Minibinder variants against a bacterial pRiA4b Orf3-like protein

The target was a bacterial plasmid pRiA4b Orf3-like domain-containing protein.

Target sequence: MAKKLRRVYQLKIGLKGSKPPIWRRFLTVDTIRLDELHMLLQVVMGWTDSHLHQFTCRGTAYGVPDPEYDLMDMEVLDETKFRLNQLLKNEKESIGYEYDFGDGWIHKITLEKILPFDTEQTIPVCVKAKGACPPEDVGGTWGYYDFLEALEDKNHPEHESYQEWIGGDFDPLAYDIEKVNEALFEFRRVFNN

Starting binder sequence: KKYTLKSAFKWLEENGFTKEKLAEIVEDSGIALIKLNLTQDSEEQKKLYEKIKKHKLVKGLSNFDFIKFIKAMRFIGYFFWLAKERKKEREKQ

Folding the sequences together gives this model.
Amino acid sequence: MAKKLRRVYQLKIGLKGSKPPIWRRFLTVDTIRLDELHMLLQVVMGWTDSHLHQFTCRGTAYGVPDPEYDLMDMEVLDETKFRLNQLLKNEKESIGYEYDFGDGWIHKITLEKILPFDTEQTIPVCVKAKGACPPEDVGGTWGYYDFLEALEDKNHPEHESYQEWIGGDFDPLAYDIEKVNEALFEFRRVFNN
Amino acid sequence: KKYTLKSAFKWLEENGFTKEKLAEIVEDSGIALIKLNLTQDSEEQKKLYEKIKKHKLVKGLSNFDFIKFIKAMRFIGYFFWLAKERKKEREKQ
Repeated sequence: MAKKLRRVYQLKIGLKGSKPPIWRRFLTVDTIRLDELHMLLQVVMGWTDSHLHQFTCRGTAYGVPDPEYDLMDMEVLDETKFRLNQLLKNEKESIGYEYDFGDGWIHKITLEKILPFDTEQTIPVCVKAKGACPPEDVGGTWGYYDFLEALEDKNHPEHESYQEWIGGDFDPLAYDIEKVNEALFEFRRVFNN
Repeated sequence: KKYTLKSAFKWLEENGFTKEKLAEIVEDSGIALIKLNLTQDSEEQKKLYEKIKKHKLVKGLSNFDFIKFIKAMRFIGYFFWLAKERKKEREKQ
């Protein structure tokens, strides 16, 4: 019942090591579970949930239980049992979010503002963004910038290979915030049921 | 289908990376692989990637295959080395 005074969190997720910066600003309820937040982050960033992930907060990891973790003696708390406001309580606090342990996409999620809950506001919603999401499996920040160099230079030895791989052109500045917010609306229906 | 530890080992095996070759690469370049996972500085990452790419068992790979090789090695390292180091650092805080 402490949850009947729900709040809206304004969050900024930024991709560490990105130049130019790749980030999103979005709103969600403070009581969102971490498993739900993971799916929200996938949509907001532009990832495809093709890889493992984990959240980190003050030395503790939260993720999906996996029998292989038990075999490897890894300690990862079950993310379905934790809500975001248990991890982020004050403005300017942050948590880590790692997606794809091979490519090593490390995100920082910062609590920017705590706002009153408004039943007429569309939540979740992305309110601002910069930079396209790097393609899945491009090889982390190093691979991404190699990919971009190759696409911009028709004489690059890998130019045609990268074009075929990505399926044509790639705009590193593109973000279709309206299409993302349409997808967030569908996420809202799943979340509210 | 999500990329898993099985995916990493399967790719390495299919691309000719025997256990013996992997052991040699880790012996020669393991420190660089570990540092690659720890640094956020793009210039340092570039130097580490170039060092690993020069290894005699790695240097013949295309850029696509090198990226897949590094993904596999970093993913395997996560389950045996990096995850344990991150846990130790978190527990100190």

All structures and binding outcomes here were predicted by a model, and none was measured in an experiment.

1. The first round made the edit R90K near the end of the binder's helix 4, where the arginine had no consistent contact with the target. Predicted binding was unchanged, so the starting design remained the parent, the best design so far and the base for the next edit. The lysine formed a salt bridge with target E75, while binder N63 lost its hydrogen bond to target D146.

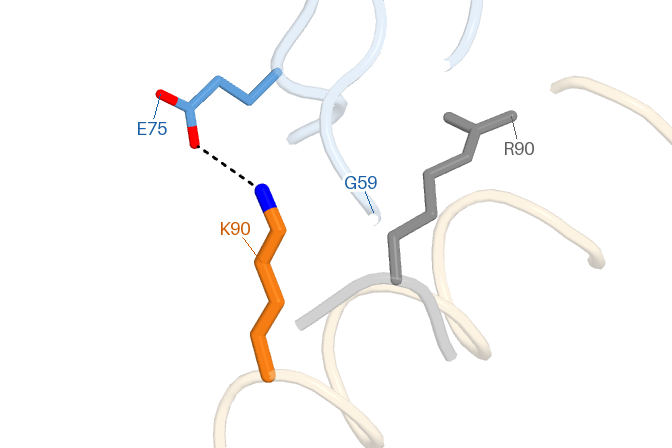
R90K near target G59 and E75, with the old binder laid onto the new pose, the old side chain in gray, the new one in orange and target residues in blue. In every panel, a dashed line is a polar contact in that particular model; the description keeps to bonds found in a majority of the models.

2. F80A and R86A shortened side chains on helix 4. F80 had rested against target M72, and R86 had no regular partner. The pair left predicted binding unchanged and was not kept. A80 lost the methionine contact and A86 only grazed target D73, which suggested that neither large side chain was essential.

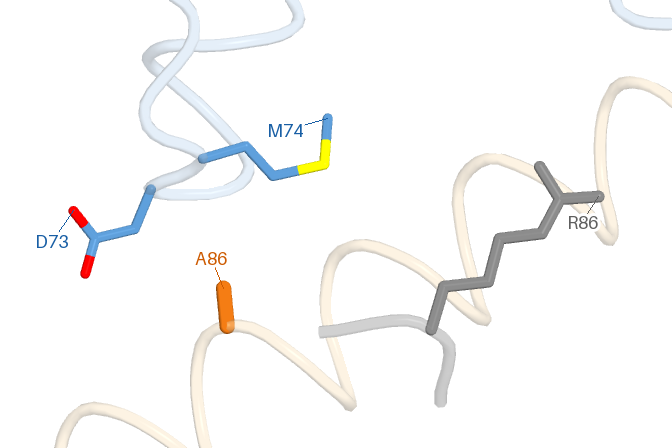
R86A beside target D73 and M74, with the old binder superimposed on the new pose.

3. Y78V replaced a helix 4 tyrosine that hydrogen-bonded to target Q54 and lay against target F101. Predicted binding stayed about level, and the parent was retained. Valine could not make the hydrogen bond and scarcely reached F101, so the tyrosine's contacts probably contributed less than their appearance suggested.

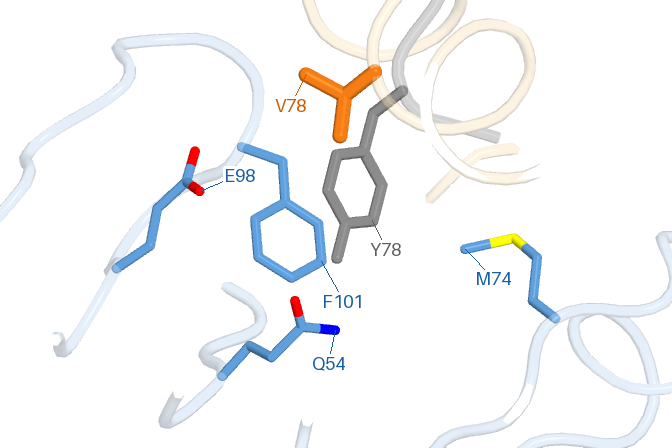
Y78V with target Q54, M74, E98 and F101.

4. In helix 3, S42P replaced a serine that only brushed target K19. Predicted binding improved, and this variant became the parent. The proline ring settled against target Y145. Proline often pairs well with aromatic rings and also restricts the backbone, and either effect may have helped.

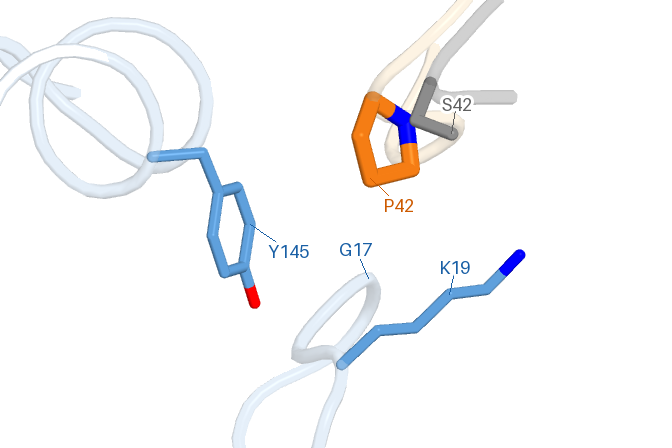
S42P with target G17, K19 and Y145.

5. E91S removed a negative charge near the end of helix 4, at a position with no lasting target contact. There was no appreciable change in predicted binding, and the edit was set aside. The serine found no partner either, consistent with a position outside the interface.

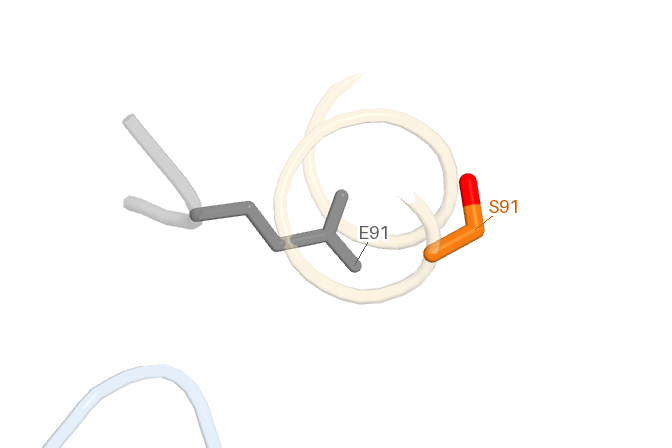
E91S, with the old binder laid onto the new pose and no target residue near enough to draw.

6. Q45T shortened a helix 3 glutamine that hydrogen-bonded to target T141. The edit reduced predicted binding, so Q45 stayed. Threonine touched target W142, but the hydrogen bond was gone and binder P42 no longer met target Y145. The longer glutamine may have been needed to reach T141 and keep this end of the helix seated.

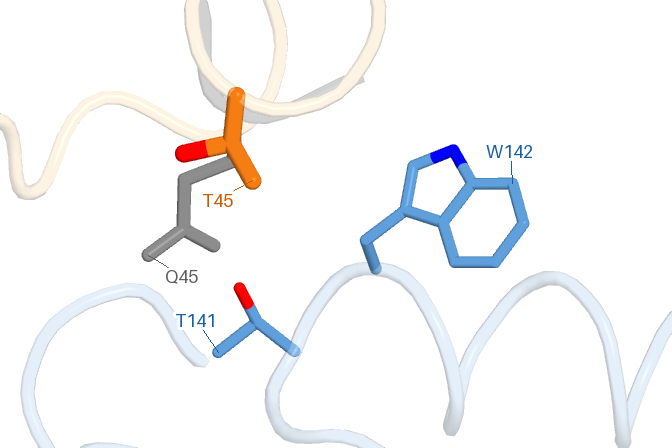
Q45T beside target T141 and W142.

7. F75V put a smaller hydrophobic residue on helix 4, where the phenylalanine had contacted target L52, F101 and G102. Predicted binding was improved, and V75 was carried forward. Valine kept the F101 contact and binder F79 now reached L52, although binder R74 lost its hydrogen bond to the backbone of target D103. The ring at position 75 may have crowded a patch that its neighbour could fill more comfortably.

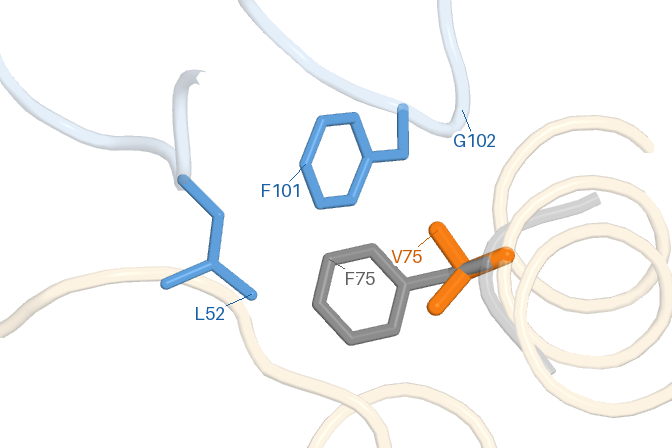
F75V among target L52, F101 and G102.

8. A83Y enlarged a helix 4 alanine that sat against target M74. With predicted binding unchanged, the parent stood. Tyrosine touched target A61 and M74 and hydrogen-bonded to the backbone of target E75. Binder K87 gained a salt bridge with that glutamate and binder R90 met target T56, but binder N63 lost its bond to target D146. Gains at one end of the helix may have been offset at the other.

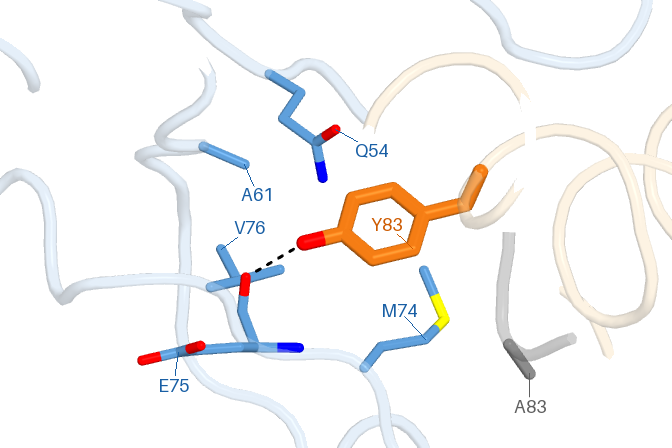
A83Y with target Q54, A61, M74, E75 and V76, the old binder overlaid on the new pose.

9. F64K exchanged an aromatic ring for a charged chain early in helix 4, where F64 had nestled against target S161, Y162 and W165. Predicted binding was reduced, and the edit was dropped. Lysine made no stable contact. Losing the aromatic packing was the likely cost, at least in this parent.

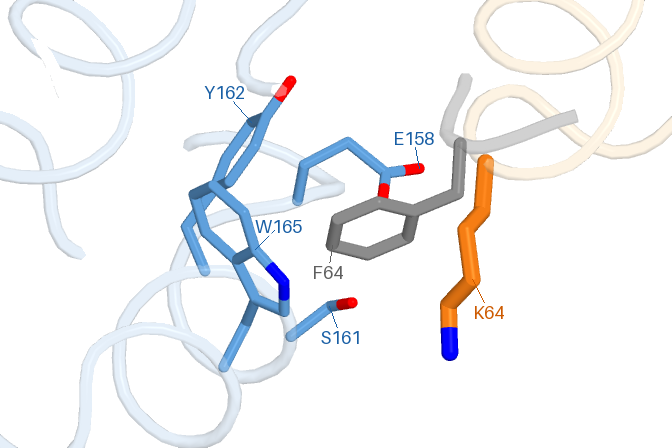
F64K with target E158, S161, Y162 and W165.

10. N63H changed the adjacent binder residue, an asparagine that hydrogen-bonded to target D146 and Y162 and touched target E158. This round improved predicted binding and supplied the next parent. Histidine preserved those interactions and also packed against Y162. Elsewhere, binder Q40 gained a hydrogen bond to the backbone of target G104, and binder Q45 met target W142. A ring able to hydrogen-bond plausibly suited this partly acidic, partly aromatic site.

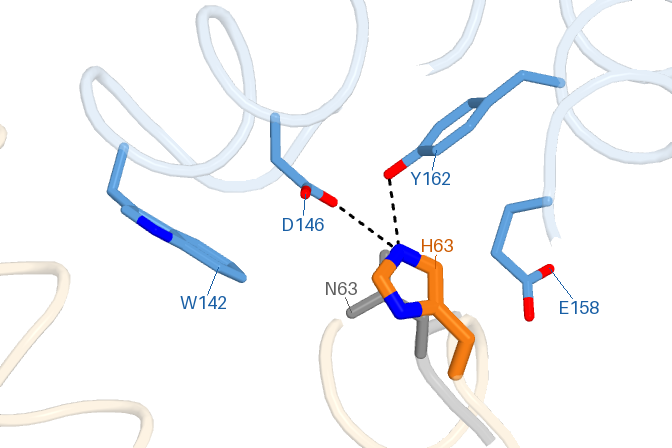
N63H with target W142, D146, E158 and Y162.

11. I31E introduced a charge into helix 2, replacing an isoleucine that did not engage the target. Predicted binding was much the same, and I31 was retained. The glutamate also stayed clear of the target. A salt bridge between binder K87 and target D73 disappeared, apparently at little cost.

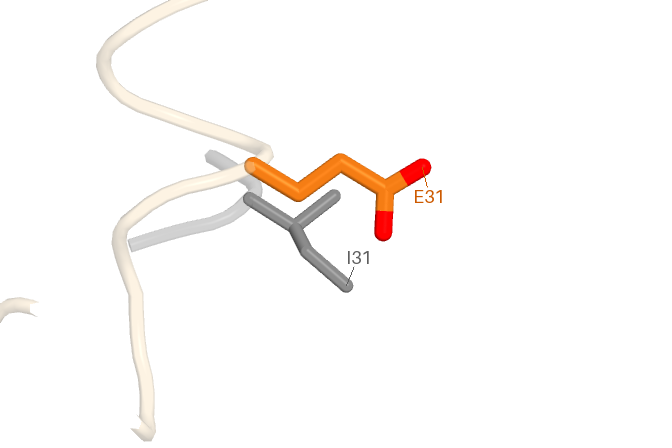
I31E, with no target residue close enough to be shown.

12. K2H altered the binder's N-terminal loop, where lysine formed a salt bridge with target D49 and lay along target S50 and H51. The result was reduced predicted binding, so K2 was kept. H2 made backbone hydrogen bonds with S50 and H51, and binder K1 took over the salt bridge. Binder Y3 lost its backbone pairing with S50, and both it and binder K71 lost contact with H51. The loop seemed to have slipped by a residue into a less favorable register.

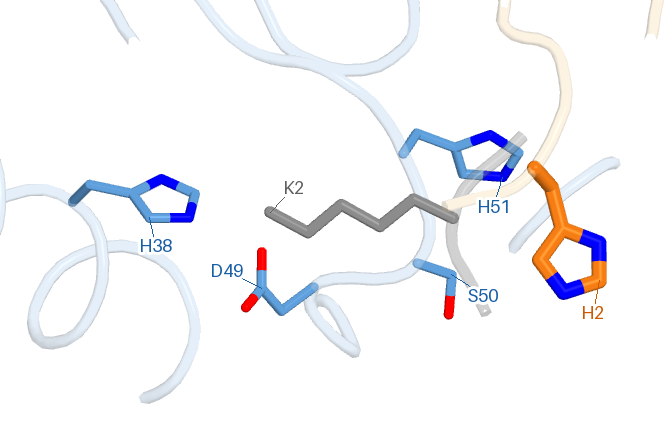
K2H with target H38, D49, S50 and H51.

13. F64K and R90K were combined on helix 4. In the parent, F64 contacted target S161, Y162 and W165, while R90 touched target G59 and hydrogen-bonded to its backbone. Predicted binding came out unchanged, and neither edit was adopted. K64 only skimmed S161, and K90 stayed against G59 without the hydrogen bond. These contacts did not explain the difference from round 9. Binder H63, now present, may have cushioned the loss of the ring, but an effect of K90 could not be excluded.

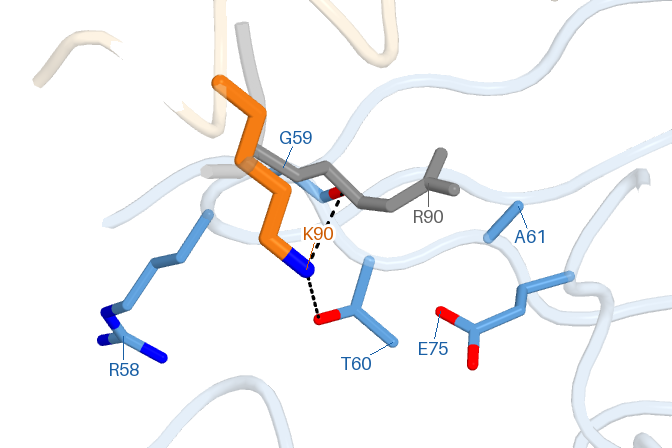
R90K with target R58, G59, T60, A61 and E75.

14. V75L lengthened the helix 4 valine, which in this parent made only glancing contact with target F101 and G102. Predicted binding held steady, and V75 remained. Leucine packed against F101, binder R74 regained its bond to the backbone of target D103, and binder K2 and L82 added packing with target D49 and M74, respectively. Together with round 7, this suggested that either aliphatic side chain fitted where phenylalanine was too bulky.

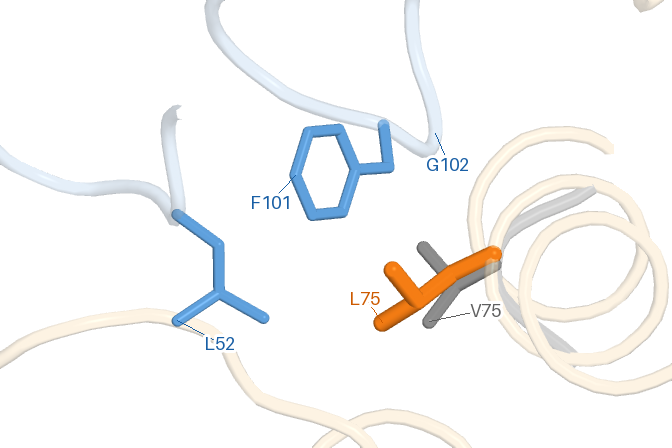
V75L beside target L52, F101 and G102.

15. K71E and F79I were made together on helix 4. K71 had formed salt bridges with target D100, D103 and D137 and touched target H51 and G102, while F79 had lain among target L52, Y69, M72, M74 and F101. Predicted binding was sharply reduced, and both edits were discarded. E71 placed a negative charge beside the aspartates, and I79 no longer reached L52 or M74. Binder Y78 also lost its bond to target Q54, and polar contacts farther along the helix rearranged. Charge repulsion was the likeliest cause, though neither edit was tested alone and the lost packing may have contributed.

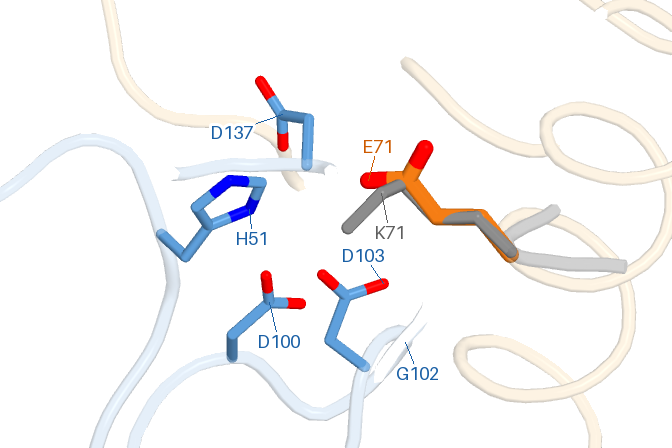
K71E with target H51, D100, G102, D103 and D137.

16. Q40V, in the loop before helix 3, was paired with A83P in helix 4. Q40 had touched target I106 and hydrogen-bonded to target T141 and the backbone of target G104, while A83 had rested on target M74. Together the edits improved predicted binding, and both were kept. V40 fitted against target K16, G17 and I106 and bonded to T141 through its own backbone. P83 still met M74, while binder K87 lost its salt bridge with target D73. The broader nonpolar packing of valine offered a plausible reason, but its effect could not be separated from that of the proline.

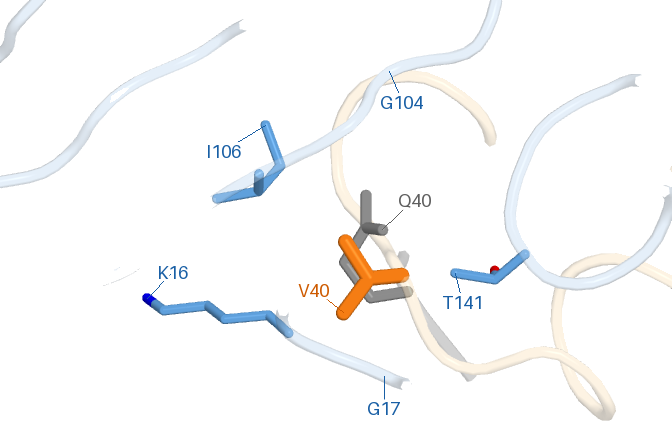
Q40V with target K16, G17, G104, I106 and T141.

The best design overall came from round 16 and carried Q40V, S42P, N63H, F75V and A83P. Its predicted binding was greatly improved over the start, and its interface was modelled with confidence.

Final binder sequence: KKYTLKSAFKWLEENGFTKEKLAEIVEDSGIALIKLNLTVDPEEQKKLYEKIKKHKLVKGLSHFDFIKFIKAMRVIGYFFWLPKERKKEREKQ

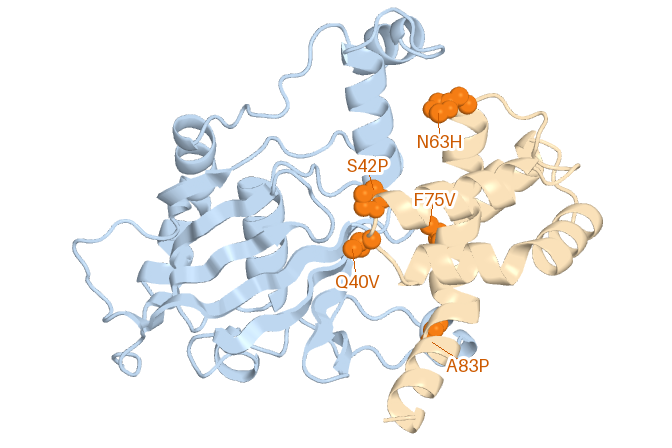
The whole final complex, with the target in pale blue, the binder in pale orange and side chains that differ from the start as orange spheres.

The predictions favored a binder that laid helix 4 across the target's acidic and hydrophobic patches. At its centre, the preferred arrangement was a positive K71 facing target D100, D103 and D137, with a large aromatic F79 among target L52, Y69, M72, M74 and F101, although these positions were only edited together. Between them, position 75 did best with valine or leucine. Earlier in the helix, H63 offered both hydrogen bonding and ring packing at target D146 and Y162. An aromatic F64 against target Y162 and W165 was the safer choice, though its importance depended on the surrounding sequence.

Outside helix 4, the predictions favored proline at binder position 42 against target Y145, a long polar Q45 reaching target T141, and K2 paired with target D49 so that binder Y3 stayed aligned with target S50. Compact, nonpolar V40 and P83 were favored as a pair. The changes to avoid were an acidic residue at 71 combined with a smaller one at 79, phenylalanine at 75, threonine at 45 and histidine at 2. The edits tried at binder positions 31, 78, 80, 86, 90 and 91 showed no clear effect, and extra contacts toward the far end of helix 4 were not enough to improve predicted binding.